Designing an antibody Fv against a Providencia head-tail connector protein

The target is a head-tail connector protein from Providencia: MLSLELIKQQLRLEIDYVGEDDLLMLYSAAALRLIESHTRRVLVQESEANIDPELNLVFSGDVRLAALLIIGHWYANRESVVVGASGTQLPLGFDALLQPYVRYGI

The starting Fv is: VH: QVQLVQSGAEVKKPGASVKVSCKAFGYTFTSHYLHWVRQAPGQGLEWVGWINPDFDVINYAQKFQGRVTMTRDTSISTAYMELSRLRSDDTAVYYCAREEEIEELGFALAYWGQGTMVTVSS VL: DIQMTQSPSSVSASVGDRVTIACRASQSSSLLLNWYQQRPGKAPQLLIYAASKLQSGVPSRFSGSGSGTDFTLTINSLQPEDFATYYCQQYYGSRYTFGGGTKLEIK

Structure prediction before any mutation:
């Protein structure tokens, strides 16, 4: 869903620098999971068949920016991405970008 | 220690439904996604889907969409998988497995239940 | 939809041999590829995660490598306990896909 090139541009890394590719891919996957947990929706590509507008969230626009924000936050701090991320040190823009997409549960 | 304990073997007729349970021990049940994976006799592993037990967010493999229902009861730390309109080719061992944290184990499935044999026969 | 192709489907080898098992994804994806070992009658056990990182307690004779669409599991100096079936598994688009498996048999 996120390319390493776009992540490296966000982080101001050279595109041909590959020394942290594994770390960036792990951050990318964790960011998508955090967005799914925060919005209570499953992320899908726009090309996905049978998109449920209530239970799915298309990965584009503000959602992509939220992912890049949290990746940038973790990269700058080298912090644990999963245990410490649950509402304690989220970037200020993360909640604001995702608020329109939150599905409130029953 | 982390343990997943599944319900016992089931024998069903075609057209029936089966519901398999997976009870979690030794960790906070809502802190990890749970997966269901099946394996027909002599065959490979086949992913059925996952549930986030905290927010009841669920993702099913395309093949099972419309026939599978995953639920959980957080008060007893138990996840369920129900498969309806059973066919003979649904005969398999059904496993639950816990998804691990990304920074430690890359979303791998490190803890598995013992498996539940479901036999569908006329 | 990701399809995972494992090759070979089976291999016969002797204790002490080096064996390489390949896994190929139908689409270029993340490095979140995992390897599992399954002994007969048992649940799968995690062996390697994130393409190349060994799970705790896994002997150093196991190694994983690869990226993009092509990944390998290598077992150096096979031991008797290594005769089992091996599965790769990829995380992509919030979904999991398993390879078809490779059965490692004693020669």
């Amino acid at each position: 869903m996120l390319s390493l090139e776009l992540i490296k541009q966000q982080l101001r890394l050279e595109i041909d620098y590959v020394g942290e590719d594994d770390l960036l891919m792990l951050y990318s996957a964790a960011a998508l999971r955090l967005i799914e947990s925060h919005t209570r929706r499953v992320l899908v590509q726009e090309s996905e068949a049978n998109i449920d507008p209530e239970l799915n969230l298309v990965f584009s626009g503000d959602v992509r920016l939220a992912a890049l924000l949290i990746i940038g936050h973790w990269y700058a701090n080298r912090e644990s991405v999963v245990v410490g991320a649950s509402g304690t040190q989220l970037p200020l823009g993360f909640d604001a970008l995702l608020q329109p997409y939150v599905r409130y549960g029953i | 220690q982390v343990q997943l304990v599944q319900s016992g073997a089931e024998v069903k007729k075609p057209g029936a439904s089966v519901k398999v349970s997976c009870k979690a021990f030794g960790y906070t049940f809502t802190s990890h996604y749970l997966h269901w994976v099946r394996q027909a006799p002599g065959q490979g592993l086949e992913w059925v889907g996952w549930i986030n037990p905290d927010f009841d967010v669920i993702n099913y493999a395309q093949k099972f969409q419309g026939r599978v229902t995953m639920t959980r009861d957080t008060s007893i730390s138990t996840a369920y998988m129900e498969l309806s309109r059973l066919r003979s080719d649904d005969t398999a061992v059904y496993y639950c497995a816990r998804e691990e944290e990304i920074e430690e184990l890359g979303f791998a499935l490190a803890y598995w239940g013992q498996g539940t044999m479901v036999t569908v026969s006329s | 939809d990701i399809q995972m192709t494992q090759s070979p489907s089976s291999v016969s080898a002797s204790v002490g041999d080096r064996v390489t098992i390949a896994c190929r994804a139908s689409q270029s994806s993340s490095l979140l590829l995992n390897w599992y070992q399954q002994r007969p009658g048992k649940a799968p056990q995690l062996l390697i995660y994130a393409a190349s990182k060994l799970q705790s307690g896994v002997p150093s004779r196991f190694s994983g490598s690869g990226s993009g669409t092509d990944f390998t599991l290598t077992i150096n100096s096979l031991q008797p306990e290594d005769f089992a079936t091996y599965y790769c598994q990829q995380y992509y688009g919030s979904r999991y896909t398993f390879g078809g498996g490779t059965k490692l048999e004693i020669k």

Every structure described here, like every gain, loss or lack of change, is estimated by computation rather than measured.

Q: Binder residues carry H: (heavy) or L: (light), target residues have no prefix, and numbering is sequential along each chain. H:Y33 in CDR-H1 rests against R33, while H:E101 in CDR-H3 has no lasting contact. What do H:Y33Q and H:E101I do together?

A: The pair is predicted to be severely damaging, so the starting design remains the reference, the best so far. No reliable pose emerges to show which swap is responsible.

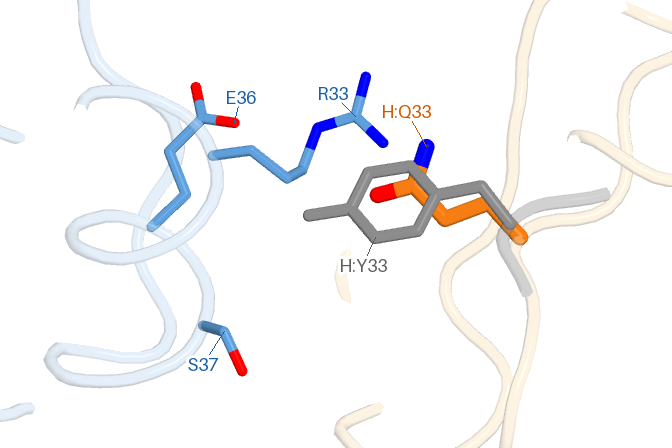
H:Y33Q, with the old side chain gray, the new one orange, and target residues R33, E36 and S37 blue. In every panel, a dashed line is a polar contact in that particular model; only those that persist from model to model count as bonds in the text.

Q: H:N59 in CDR-H2 lies against V42, on a target strand. How does H:N59Y fare?

A: It is predicted to be tolerated, and the reference stands. Tyrosine also meets V42, and its larger ring apparently finds nothing more to use.

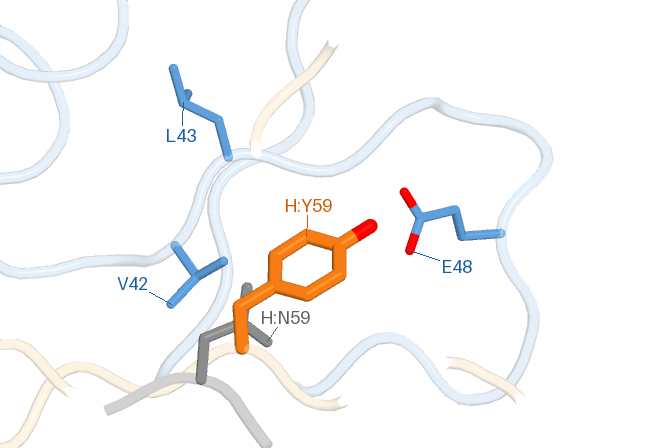
H:N59Y beside V42, L43 and E48.

Q: H:F55 in CDR-H2 leans on R40 in a target loop, and H:E104 in CDR-H3 has no regular partner. What follows from H:F55A with H:E104D?

A: Predicted to be advantageous, both swaps enter the reference. H:A55 makes a backbone hydrogen bond with R40, while H:D104 stays unengaged. Removing the ring may let the backbone approach R40, though this trial does not separate the swaps.

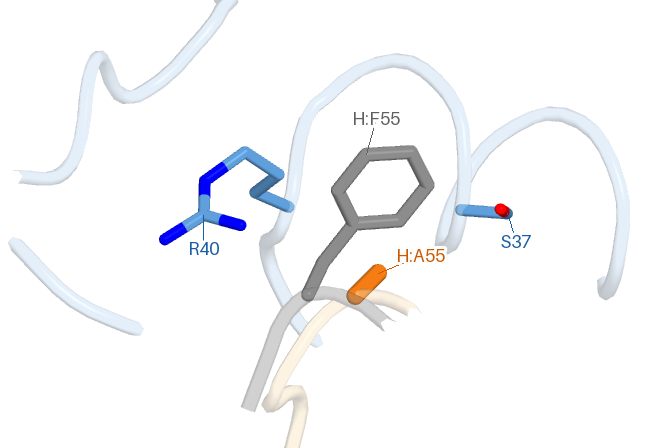
H:F55A near S37 and R40.

Q: L:L31 in CDR-L1 makes no consistent contact in the current reference. What is the effect of L:L31M?

A: Methionine is predicted to be tolerated and is not kept. It reaches the helical residues D22 and M25, but the cost of ordering a flexible side chain may offset that packing.

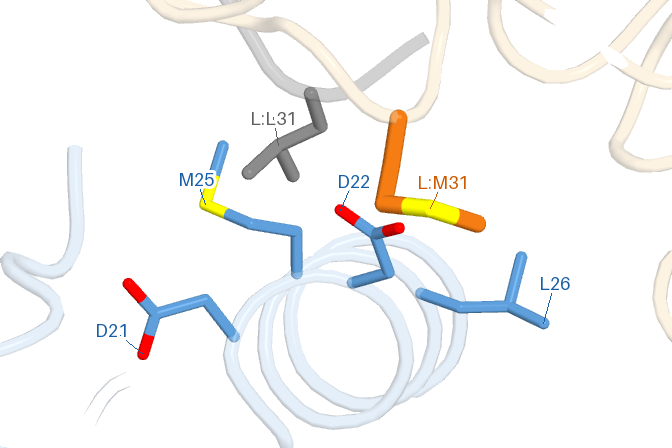
L:L31M with D21, D22, M25 and L26, the old binder overlaid on the new pose.

Q: H:F107 in CDR-H3 covers A29 and R33, and L:R95 in CDR-L3 forms a salt bridge with E48. What happens with H:F107K and L:R95Y?

A: This combination is predicted to be severely damaging and is dropped. The complex cannot be placed with confidence. Lysine near the positive R33 and removal of E48's charged partner are both plausible causes.

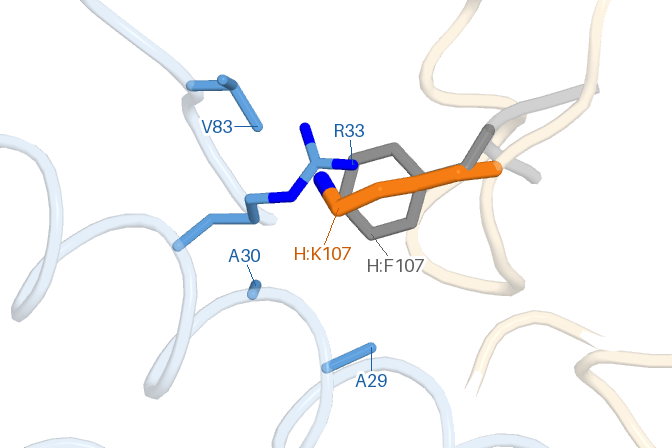
H:F107K overlaid on the earlier pose, with A29, A30, R33 and V83.

Q: With H:F107 still against A29 and R33, what does H:F107D do alone?

A: Aspartate is predicted to be severely damaging, leaving the reference unchanged. It only grazes R33, despite their opposite charges. This patch seems to need nonpolar bulk over the alanine and the arginine's hydrocarbon stem.

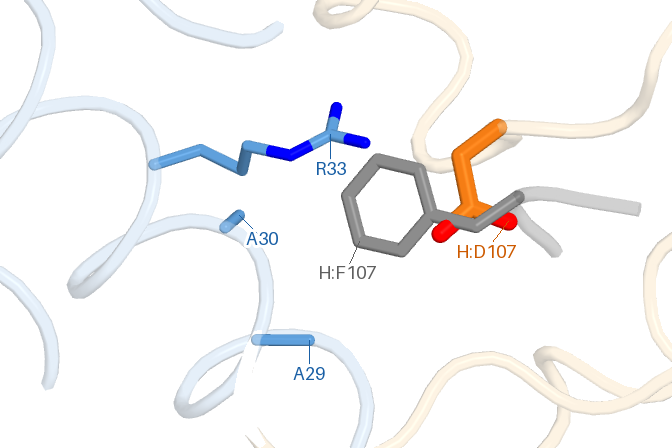
H:F107D beside A29, A30 and R33.

Q: H:I102 in CDR-H3 brushes L26, A30 and V83. How does H:I102D compare?

A: The swap is predicted to be tolerated and is not adopted. Aspartate holds no contact, suggesting that isoleucine's light touches contribute little.

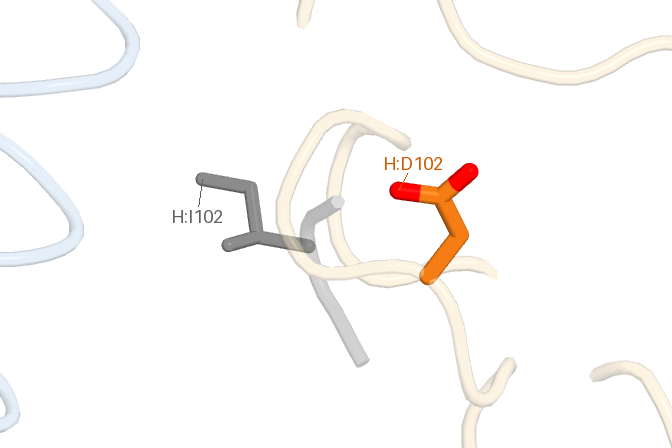
H:I102D, with the old binder overlaid on the new pose and no target residue near enough to draw.

Q: H:I58 in CDR-H2 just reaches V42, and L:L31 still lacks a stable partner. What comes of H:I58A with L:L31I?

A: Together they are predicted to be advantageous, giving a new reference. H:A58 remains marginal at V42, L:I31 settles against D22, and L:S30 gains packing with M25. A better-seated CDR-L1 could explain this, but neither swap can be credited alone.

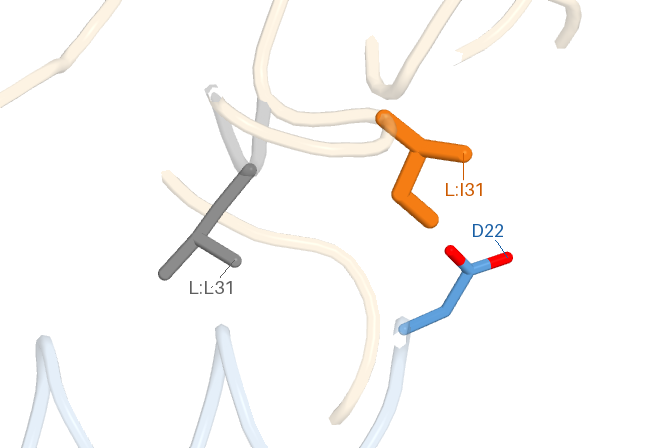
L:L31I beside D22, the old binder overlaid on the new pose.

Q: H:E103 in CDR-H3 skims S80, V81 and V82. What does H:E103A change?

A: Alanine is predicted to be tolerated, so the reference holds. It sits against V82, while H:I102 packs against L26 and L:S94 hydrogen-bonds to R33. The added contacts do not explain the neutral result.

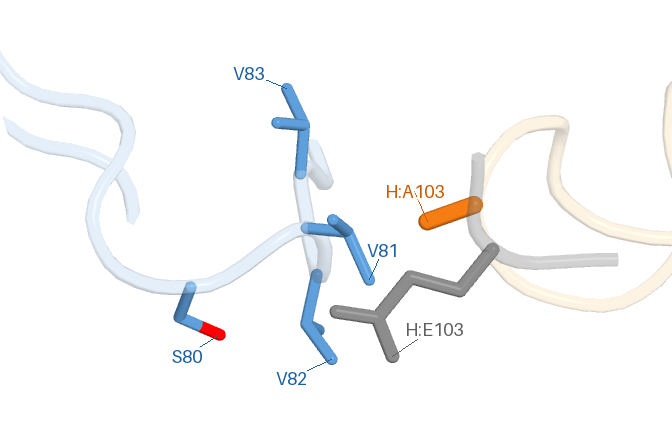
H:E103A with S80, V81, V82 and V83.

Q: H:G106 in CDR-H3 has no persistent contact with the target. How does H:G106I fare?

A: This swap is predicted to be advantageous and joins the reference. Isoleucine meets the helical L26 and the pose shifts, bringing H:V57 against L55 and letting L:S30 hydrogen-bond to the D22 backbone. Covering a hydrophobic leucine probably helps, as may stiffening the loop.

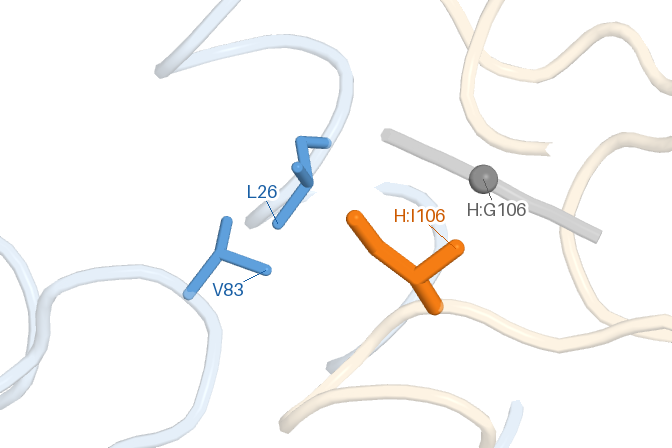
H:G106I near L26 and V83.

Q: H:E99 in CDR-H3 forms a salt bridge with R33. L:S30 bonds to the D22 backbone and lies against D22 and M25. What about H:E99D with L:S30T?

A: The pair is predicted to be damaging and is discarded. H:D99 keeps the bridge, but L:T30 retains only M25. The pose moves, and although H:F107 gains L26 and A30, L:S67 loses its hydrogen bond to D22. Either the shorter acid or threonine's extra methyl may upset the bonding around D22.

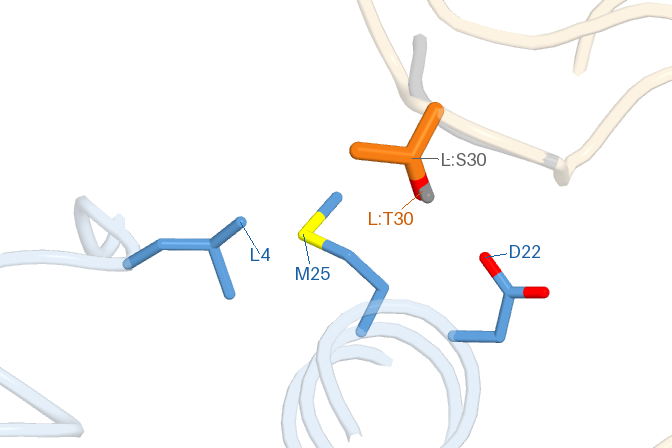
L:S30T with target residues L4, D22 and M25, the old binder overlaid on the new pose.

Q: H:V57 in CDR-H2 touches L55 in a target loop, while L:K53 in CDR-L2 is unengaged. What results from H:V57W and L:K53L?

A: They are predicted to be severely damaging, and neither is kept. L:L53 remains unengaged. Tryptophan spreads across E36, R40, R41 and V42 and bonds to the R40 backbone. However, H:D54 loses its salt bridge and backbone hydrogen bond with R40, and H:A55 its backbone bond with R103. The bulky ring probably displaces more valuable interactions, though it is not tested alone.

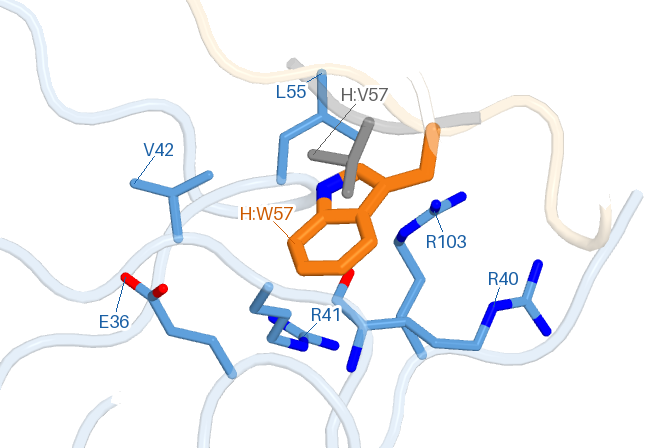
H:V57W among E36, R40, R41, V42, L55 and R103.

Q: H:Y33 still rests against R33. What does H:Y33Q do by itself?

A: Alone, it is predicted to be tolerated, and the reference stays. Glutamine hardly reaches R33, so the ring seems dispensable. That points to H:E101I, or the combination, as the first trial's problem, although the surrounding design now differs.

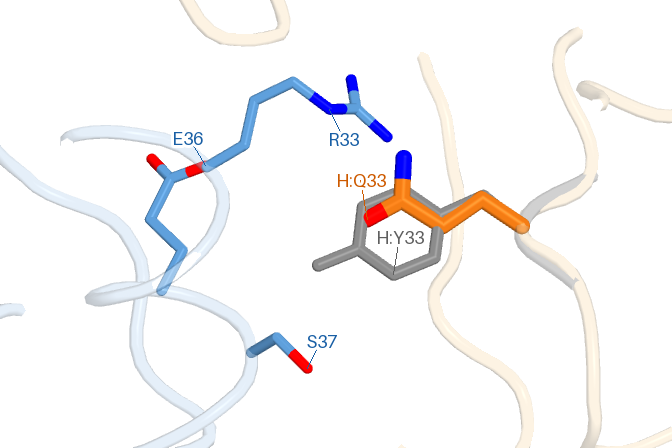
H:Y33Q beside R33, E36 and S37.

Q: L:I31 now lies against L26. What is the effect of L:I31L, which restores the starting residue?

A: Leucine is predicted to be advantageous and enters the reference. It contacts D22, L23 and L26, and L:L32 gains M25 and A29, while L:S30 gives up its packing and its bond to the D22 backbone. Leucine's shape may suit the helix better in the pose that follows H:G106I.

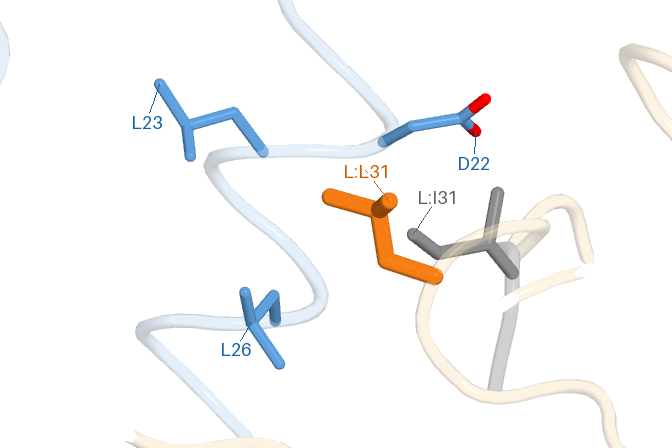
L:I31L with D22, L23 and L26.

Q: H:D104 now hydrogen-bonds to the backbone of G84 in a target loop. How does H:D104E, also a reversal, compare?

A: Glutamate is predicted to be tolerated, and the reference keeps aspartate. The G84 bond disappears, while L:S29 gains M25 packing and a bond to the D22 backbone, perhaps compensating. This hints that H:F55A matters more than H:E104D in their shared trial.

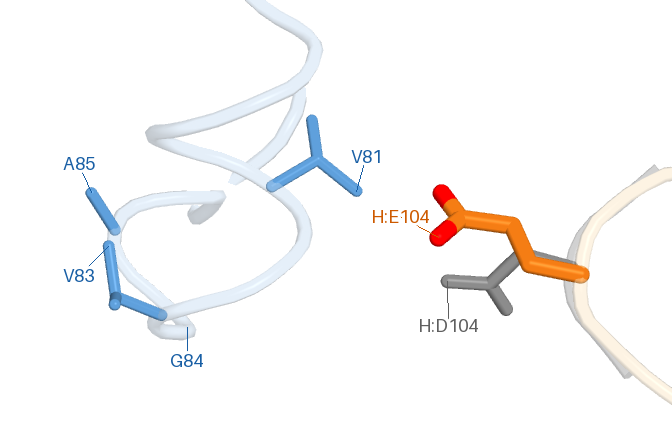
H:D104E near V81, V83, G84 and A85.

The best design carries H:F55A, H:I58A, H:E104D and H:G106I, a set predicted to be highly advantageous relative to the start: VH: QVQLVQSGAEVKKPGASVKVSCKAFGYTFTSHYLHWVRQAPGQGLEWVGWINPDADVANYAQKFQGRVTMTRDTSISTAYMELSRLRSDDTAVYYCAREEEIEDLIFALAYWGQGTMVTVSS VL: DIQMTQSPSSVSASVGDRVTIACRASQSSSLLLNWYQQRPGKAPQLLIYAASKLQSGVPSRFSGSGSGTDFTLTINSLQPEDFATYYCQQYYGSRYTFGGGTKLEIK

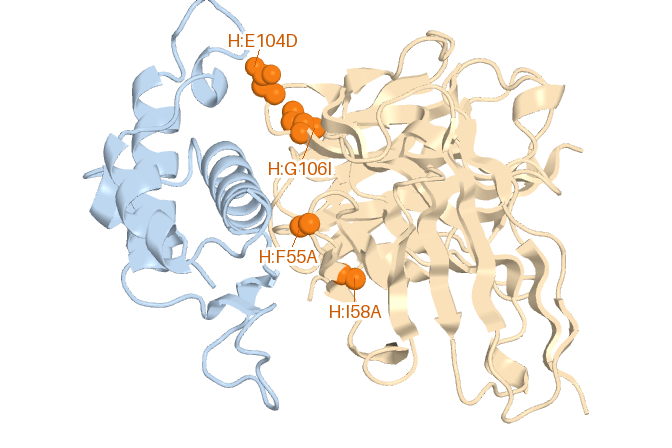
The whole final complex, with the target pale blue, the binder pale orange and side chains that differ from the start as orange spheres.

The predictions favor hydrophobic cover over the target's helical face from D22 to R33. H:L105, H:I106, L:L31 and L:L32 gather around L26, L:Y92 spans M25, S28, A29 and L32, and H:F107 lays its ring against R33. Polar partners complete the interface: acidic H:E99 and H:D54 pair with R33 and R40, L:S28 and L:S30 bond to D22, and L:S94 bonds to E36. Near R40, compact side chains such as H:A55 and H:V57 appear preferable.

The predictions argue against charge at H:107 and, less certainly because the swaps come paired, against bulk at H:57, isoleucine at H:101, and changing H:E99 together with L:S30. H:33, H:59 and H:102 to H:104 accept the single swaps tried, and added contact alone does not reliably improve predicted binding.